# A nanobody against a Legionella HTH merR-type domain-containing protein

Target, the Legionella HTH merR-type domain-containing protein: MSDKKTGTMECEQLFSLSLQEISHSFGVTRETIIEIVQEGIVTVSRNESNEWLFDDEALRRIRTVIRLNQDLGVNLAGAGLVLDLLAEIDQLRGLLYSQKL

Starting nanobody, numbered sequentially along the chain: QVQLVESGGGLVQPGGSLRLSCAASGFSAEGYYVLKMGWFRQAPGQGLEAVAAISISVGSTYYADSVKGRFTISRDNSKNTLYLQMNSLRAEDTAVYYCAALAIPPGPYDRVEKYWGQGTLVTVSS

Predicted starting complex, target first:
């Protein structure tokens, strides 16, 4: 019998994926996903059993990183930088609209 | 166009069984990549409760404690249909049951989206 802490499933946990599920869905190793997390590219939450859960934002970023690596040969650190720069561009565009330039 | 349509709801006596179906149309033909599917329910005057889920890639299943041992989630990939077999039904299982999917729509952008059915009513009453 596995030791589930509460045995309660919440709506957000239903729509999150585990490390194994991402590895299978995206066709990459568990080690690759761990490296993406260690690079600080995504933030993970944990269930009551202390297992990593990846919400839809994390899944989206992981998918982008994998495509940059596989399609363009960008290493993980470079992919993380690309994502950070894109987020900064979005932030700056928002500031420009609020200033009515 | 993608769509989730539930069926199989109805009136049943306590201790009875029902099998819910969710027909997922358009996802494969339109190039969507379905990650996970599940069932939610909403009892009168209550919030939405997660019931069961199945991972499409791994096949892992998850159940709320209130339904473990009584409900079974399954799918038929050849028909793009998700099922919920509900046995030993109780009055507290009375709710509208919704099918839901987490999927990646087609295109160059990295999106992960949630899709919902319209619901099917299950009433457990003598």
């Amino acid at each position: 019998m596995s030791d589930k802490k509460t045995g309660t499933m919440e709506c957000e946990q239903l729509f999150s994926l585990s490390l194994q599920e991402i590895s299978h869905s995206f066709g990459v190793t568990r080690e690759t996903i761990i490296e993406i997390v260690q690079e600080g590219i995504v933030t993970v939450s944990r269930n009551e059993s202390n297992e990593w859960l990846f919400d839809d934002e994390a899944l989206r970023r992981i998918r982008t990183v994998i495509r940059l690596n596989q399609d363009l040969g960008v290493n993980l650190a470079g992919a993380g930088l690309v994502l950070d720069l894109l987020a900064e561009i979005d932030q700056l565009r928002g500031l420009l609209y609020s200033q009515k330039l | 166009q993608v769509q989730l349509v539930e069926s199989g709801g109805g009136l049943v006596q306590p201790g009875g069984s029902l099998r819910l179906s969710c027909a997922a149309s358009g996802f494969s033909a339109e190039g969507y990549y379905v990650l996970k599917m599940g069932w939610f329910r909403q009892a009168p005057g209550q919030g939405l409760e997660a019931v069961a889920a199945i991972s499409i890639s791994v096949g892992s299943t998850y159940y709320a404690d209130s339904v473990k041992g009584r409900f079974t989630i399954s799918r038929d990939n050849s028909k793009n249909t998700l099922y919920l077999q509900m046995n030993s039904l109780r009055a507290e299982d009375t709710a509208v049951y919704y099918c839901a999917a987490l999927a990646i729509p087609p295109g160059p952008y990295d999106r992960v989206e949630k899709y919902w059915g319209q619901g099917t009513l299950v009433t457990v009453s003598s």

All structures and binding effects here came from computation, not measurement.

## CDR1 and CDR2 around target L14

The first step changed A to Y at position 53, where the CDR2 alanine rested against target L14. Relative to the starting design, the mutation lowered predicted affinity. No reliable pose emerged, but the ring was probably too large for a space that suited a methyl group.

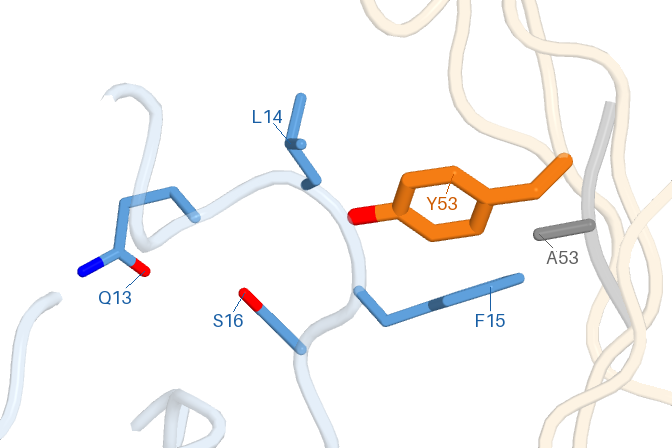
A to Y at position 53, with the old side chain gray, the new one orange, and target Q13, L14, F15 and S16 blue. Only one of the repeated predictions is pictured each time, with dashes for its possible hydrogen bonds; the text follows the consensus of the predictions, so the two can differ.

Binder K36 hydrogen-bonded to the target backbone at L14 and S16, touched L14 and L17, and paired with E21. After K to H at position 36, the modelled binder held on more loosely than its parent, the best design so far. Its placement was uncertain; histidine may lack the reach to replace lysine.

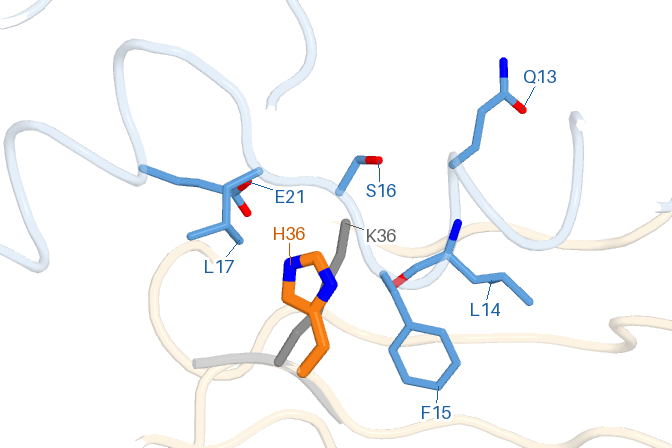
K to H at position 36, beside target L14, S16, L17 and E21.

## CDR3 over target F15

As for K to R at position 114, where the lysine lay against target F15, the binder ended up with far better predicted binding. Arginine kept that contact and added salt bridges to target E12 and D56. Some contacts shifted elsewhere, but the broad guanidinium group engaging both acids was the likely cause. This variant became the parent.

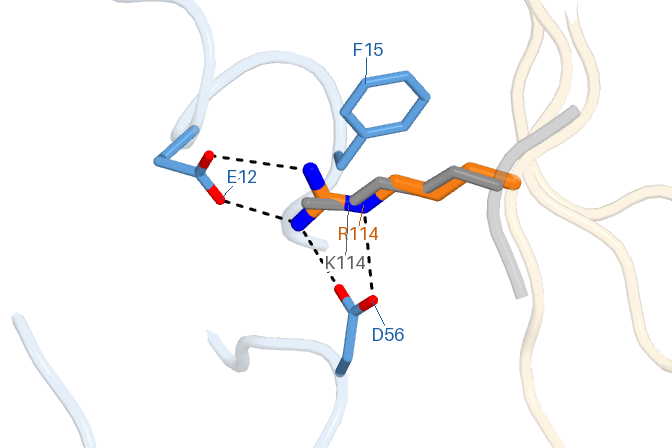
K to R at position 114, with target E12, F15 and D56.

Binder L102 also leaned on target F15. The next step, L to N at position 102, worsened computed binding sharply. The pose was unresolved, though a polar amide would plausibly make a poor partner for the phenyl ring.

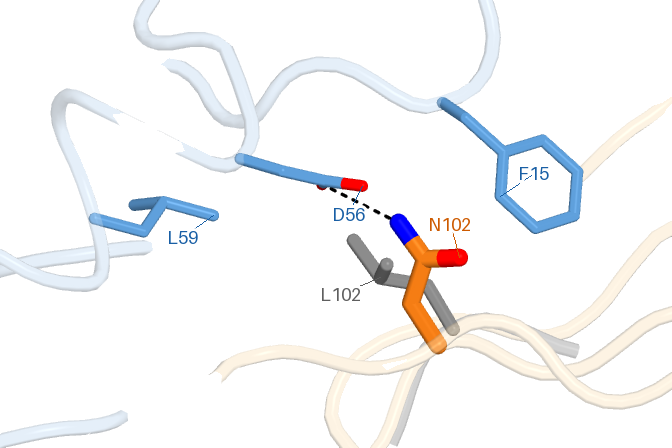
L to N at position 102, near target F15, D56 and L59.

## Target L14 to S25 and the R63 helix

One step combined K to S at position 36 with S to H at position 55. In the parent, the lysine bonded to the target backbone at Q13, L14 and S16, and the serine to target E21. In the model, the pair appeared to impair binding. Binder S36 kept only the backbone bond to L14, while H55 touched target L17 and E21 and bonded to S25. Binder S57 lost its hold on target H24 and S25. Either mutation could have been responsible.

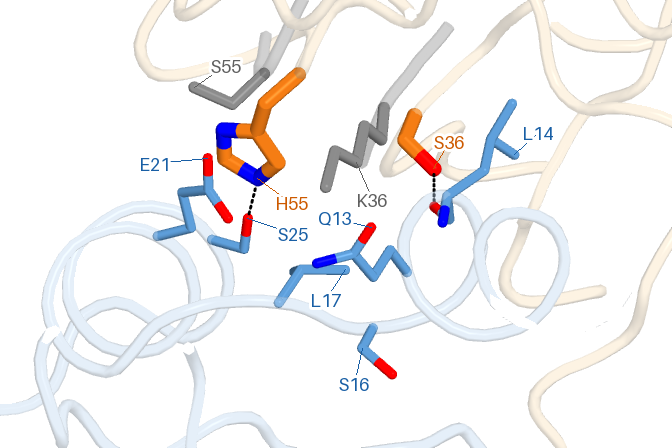
K to S at position 36 and S to H at position 55, with target L14, L17, E21 and S25.

Binder I104 sat against target R63. With the parent as baseline, I to W at position 104 greatly lowered predicted affinity. The indole kept R63 and reached target F26, but binder Y33 and S57 lost their hydrogen bonds to target S25. Despite new salt bridges elsewhere, the extra bulk seemed to unseat the neighbouring loops.

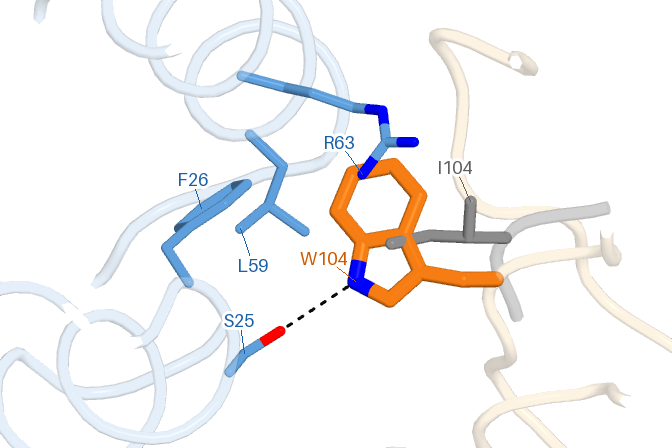
I to W at position 104, among target S25, F26, L59 and R63.

In CDR2, V58 covered target Q20, E21 and H24. After V to N at position 58, the binder was predicted to hold on much more loosely. There was no dependable pose to inspect, but valine had probably fitted the nonpolar parts of those polar residues better than an amide could.

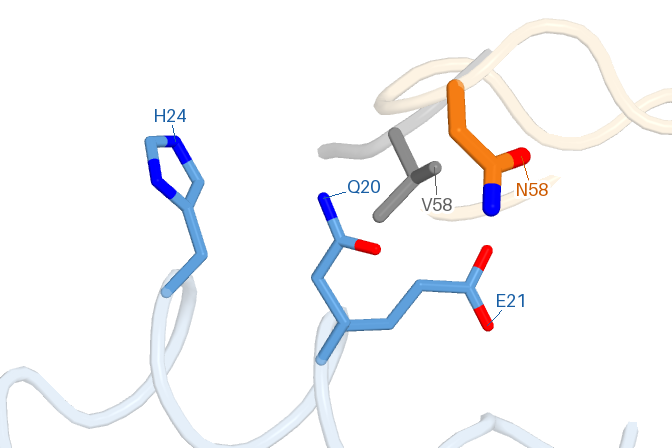
V to N at position 58, facing target Q20, E21 and H24.

As for Y to S at position 109, where the CDR3 tyrosine only grazed target R63, the modelled binder ended up binding better. The backbones of binder S109 and D110 now bonded to R63, although binder V112 let go of target R60. Removing the ring may have let the loop settle against R63. The mutation was carried forward.

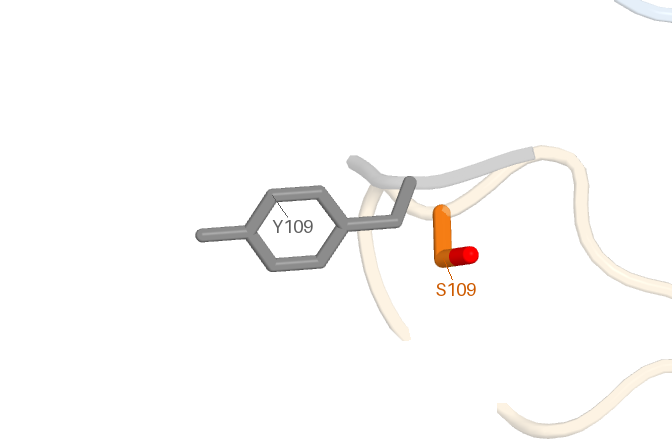
Y to S at position 109, with no target residue near enough to draw.

Next came L to Y at position 35, at a CDR1 leucine that touched target L17. It worsened computed binding severely. The complex could not be modelled with confidence, so crowding by the larger ring is only a guess.

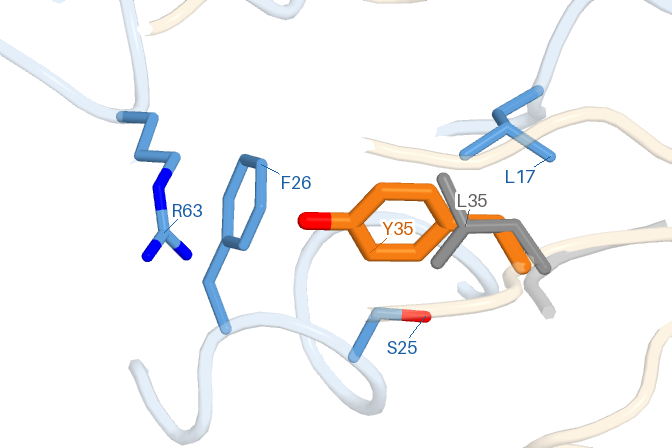
L to Y at position 35, with target L17, S25, F26 and R63.

## CDR2 and CDR3 along the target helices

Another step paired S to H at position 57 with R to G at position 114. The serine had bonded to target S25, and the arginine had engaged target E12, F15 and D56. Together the mutations appeared to impair modelled binding badly. No trustworthy pose resulted. Glycine cannot form salt bridges, but the histidine may also have contributed.

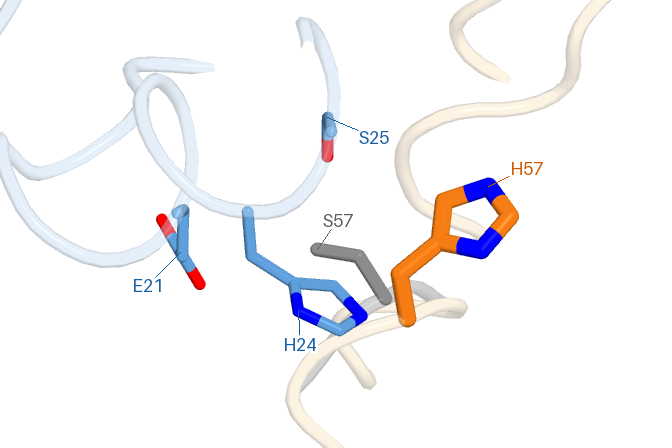
S to H at position 57, beside target E21, H24 and S25.

Binder S55 hydrogen-bonded to target E21, and binder V58 lay across Q20, E21 and H24. Against the parent, S to A at position 55 with V to I at position 58 raised predicted affinity. Both new side chains kept the same packing partners, binder S60 took over hydrogen bonding to E21, and binder V112 regained target D56. A snugger nonpolar fit seemed likely, though neither mutation was tested alone. Both passed into the parent.

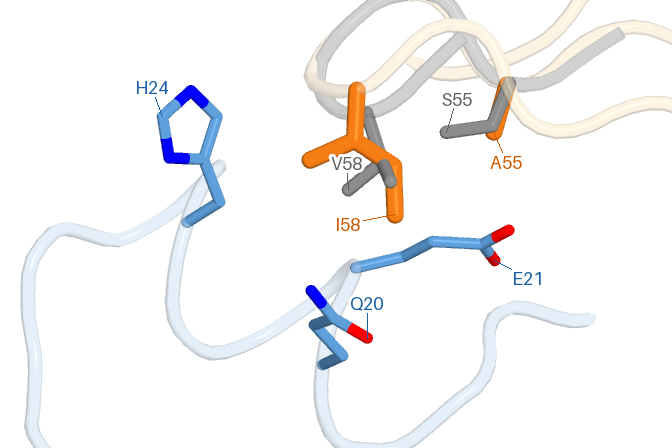
S to A at position 55 and V to I at position 58, against target Q20, E21 and H24.

Binder D110 bonded to target R63 and T64 and formed a salt bridge with R67, whereas binder R111 merely brushed target R60 and R63. After D to G at position 110 and R to K at position 111, the computed grip was far looser than the parent's. The glycine hardly reached the target, the lysine found no lasting partner, and binder S109 lost its bond to R63. Losing the carboxylate was the likelier cause, but this step did not isolate it.

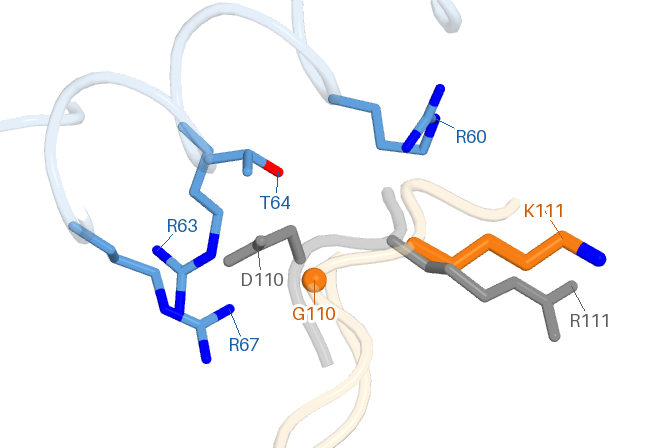
D to G at position 110 and R to K at position 111, along target R60, R63, T64 and R67.

As for V to Y at position 112, where the valine nestled against target D56 and L59, predicted binding ended up far worse. Tyrosine contacted target L59 and R63, while binder K36, S57 and S60 each lost a contact. Although K36 regained its salt bridge with target E21, the ring may have nudged the whole binder out of register.

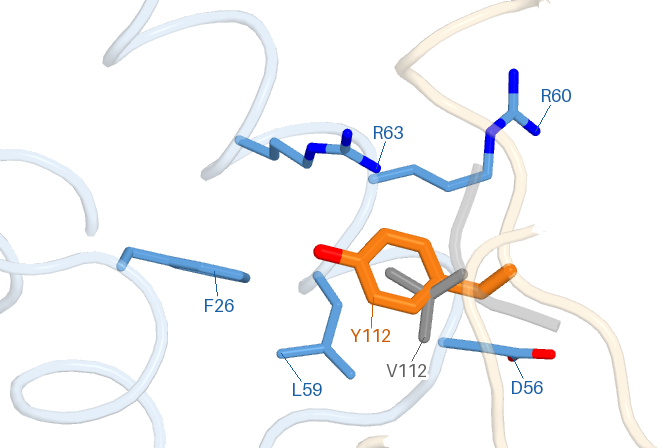
V to Y at position 112, among target D56, L59, R60 and R63.

## CDR1 and CDR2 beside target S25

The run returned to the leucine touching target L17 with L to Q at position 35, which greatly worsened computed binding. Glutamine still met L17 and added a bond to target S25, but binder Y33, K36 and S60 lost hydrogen bonds to target S25, L14 and E21, respectively. Together with the tyrosine result, this suggested a need for a compact, nonpolar side chain.

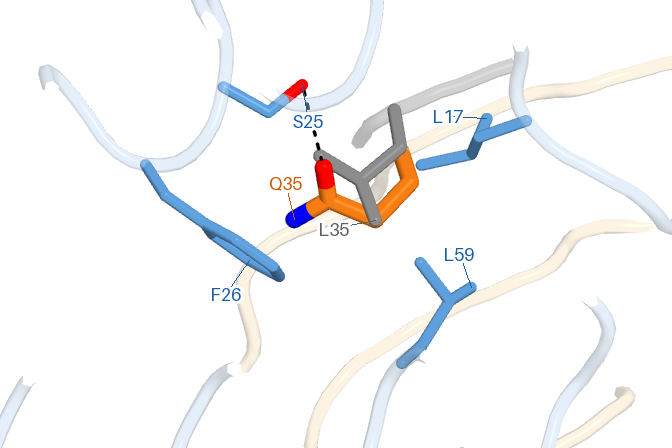
L to Q at position 35, near target L17, S25 and F26.

Binder S57 lay against target H24 and S25 and hydrogen-bonded to both. When S to P at position 57 was modelled, it appeared to impair binding. Proline retained only the packing against H24, and binder S60 lost its bond to target E21. The missing hydroxyl and stiffer backbone probably both mattered.

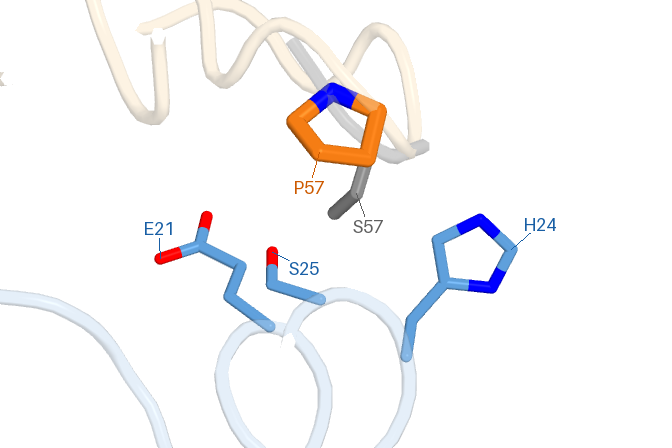
S to P at position 57, with target E21, H24 and S25.

## The CDR3 arginines

Binder R111 skimmed target R60 and R63, while binder R114 bridged target E12 and D56 beside F15. Compared with the parent, R to D at position 111 plus R to L at position 114 lowered predicted affinity steeply. The aspartate scarcely met R63, the leucine kept F15 without the salt bridges, and binder S57 lost its packing. The missing bridges were a plausible cause, although the aspartate's share remained unknown.

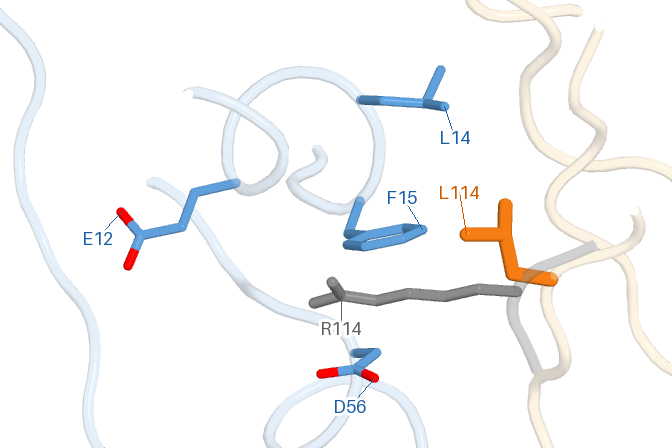
R to L at position 114, beside target E12, L14, F15 and D56.

## The whole interface

The best design carried S to A at position 55, V to I at position 58, Y to S at position 109 and K to R at position 114. It was predicted to bind far better than the start, with a confidently modelled interface.

Its sequence: QVQLVESGGGLVQPGGSLRLSCAASGFSAEGYYVLKMGWFRQAPGQGLEAVAAIAISIGSTYYADSVKGRFTISRDNSKNTLYLQMNSLRAEDTAVYYCAALAIPPGPSDRVERYWGQGTLVTVSS

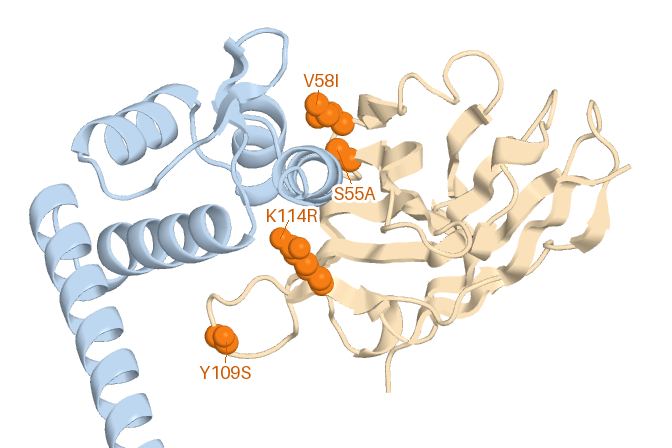
The final complex, with the target pale blue, the binder pale orange and the side chains that differ from the start as orange spheres.

The predictions favored nonpolar cover for target L14, F15 and L17, supplied by binder L35, F40, A53, A100, L102 and W116, with K36 reaching the target backbone. Along target Q20 to S25, they favored serine at binder position 57 and a branched hydrophobe at 58, best as isoleucine paired with alanine at 55. In CDR3, they favored arginine at 114 for target E12 and D56, a small residue at 109 and, probably, aspartate at 110 for target T64 and R67.

They argued against large aromatics at binder positions 35, 53, 104 and 112, amides in place of the hydrophobes at 35, 58 and 102, shorter side chains at 36, and proline at 57. A new contact at 35 or 104 was a poor trade when the surrounding loops lost their hydrogen bonds to the target.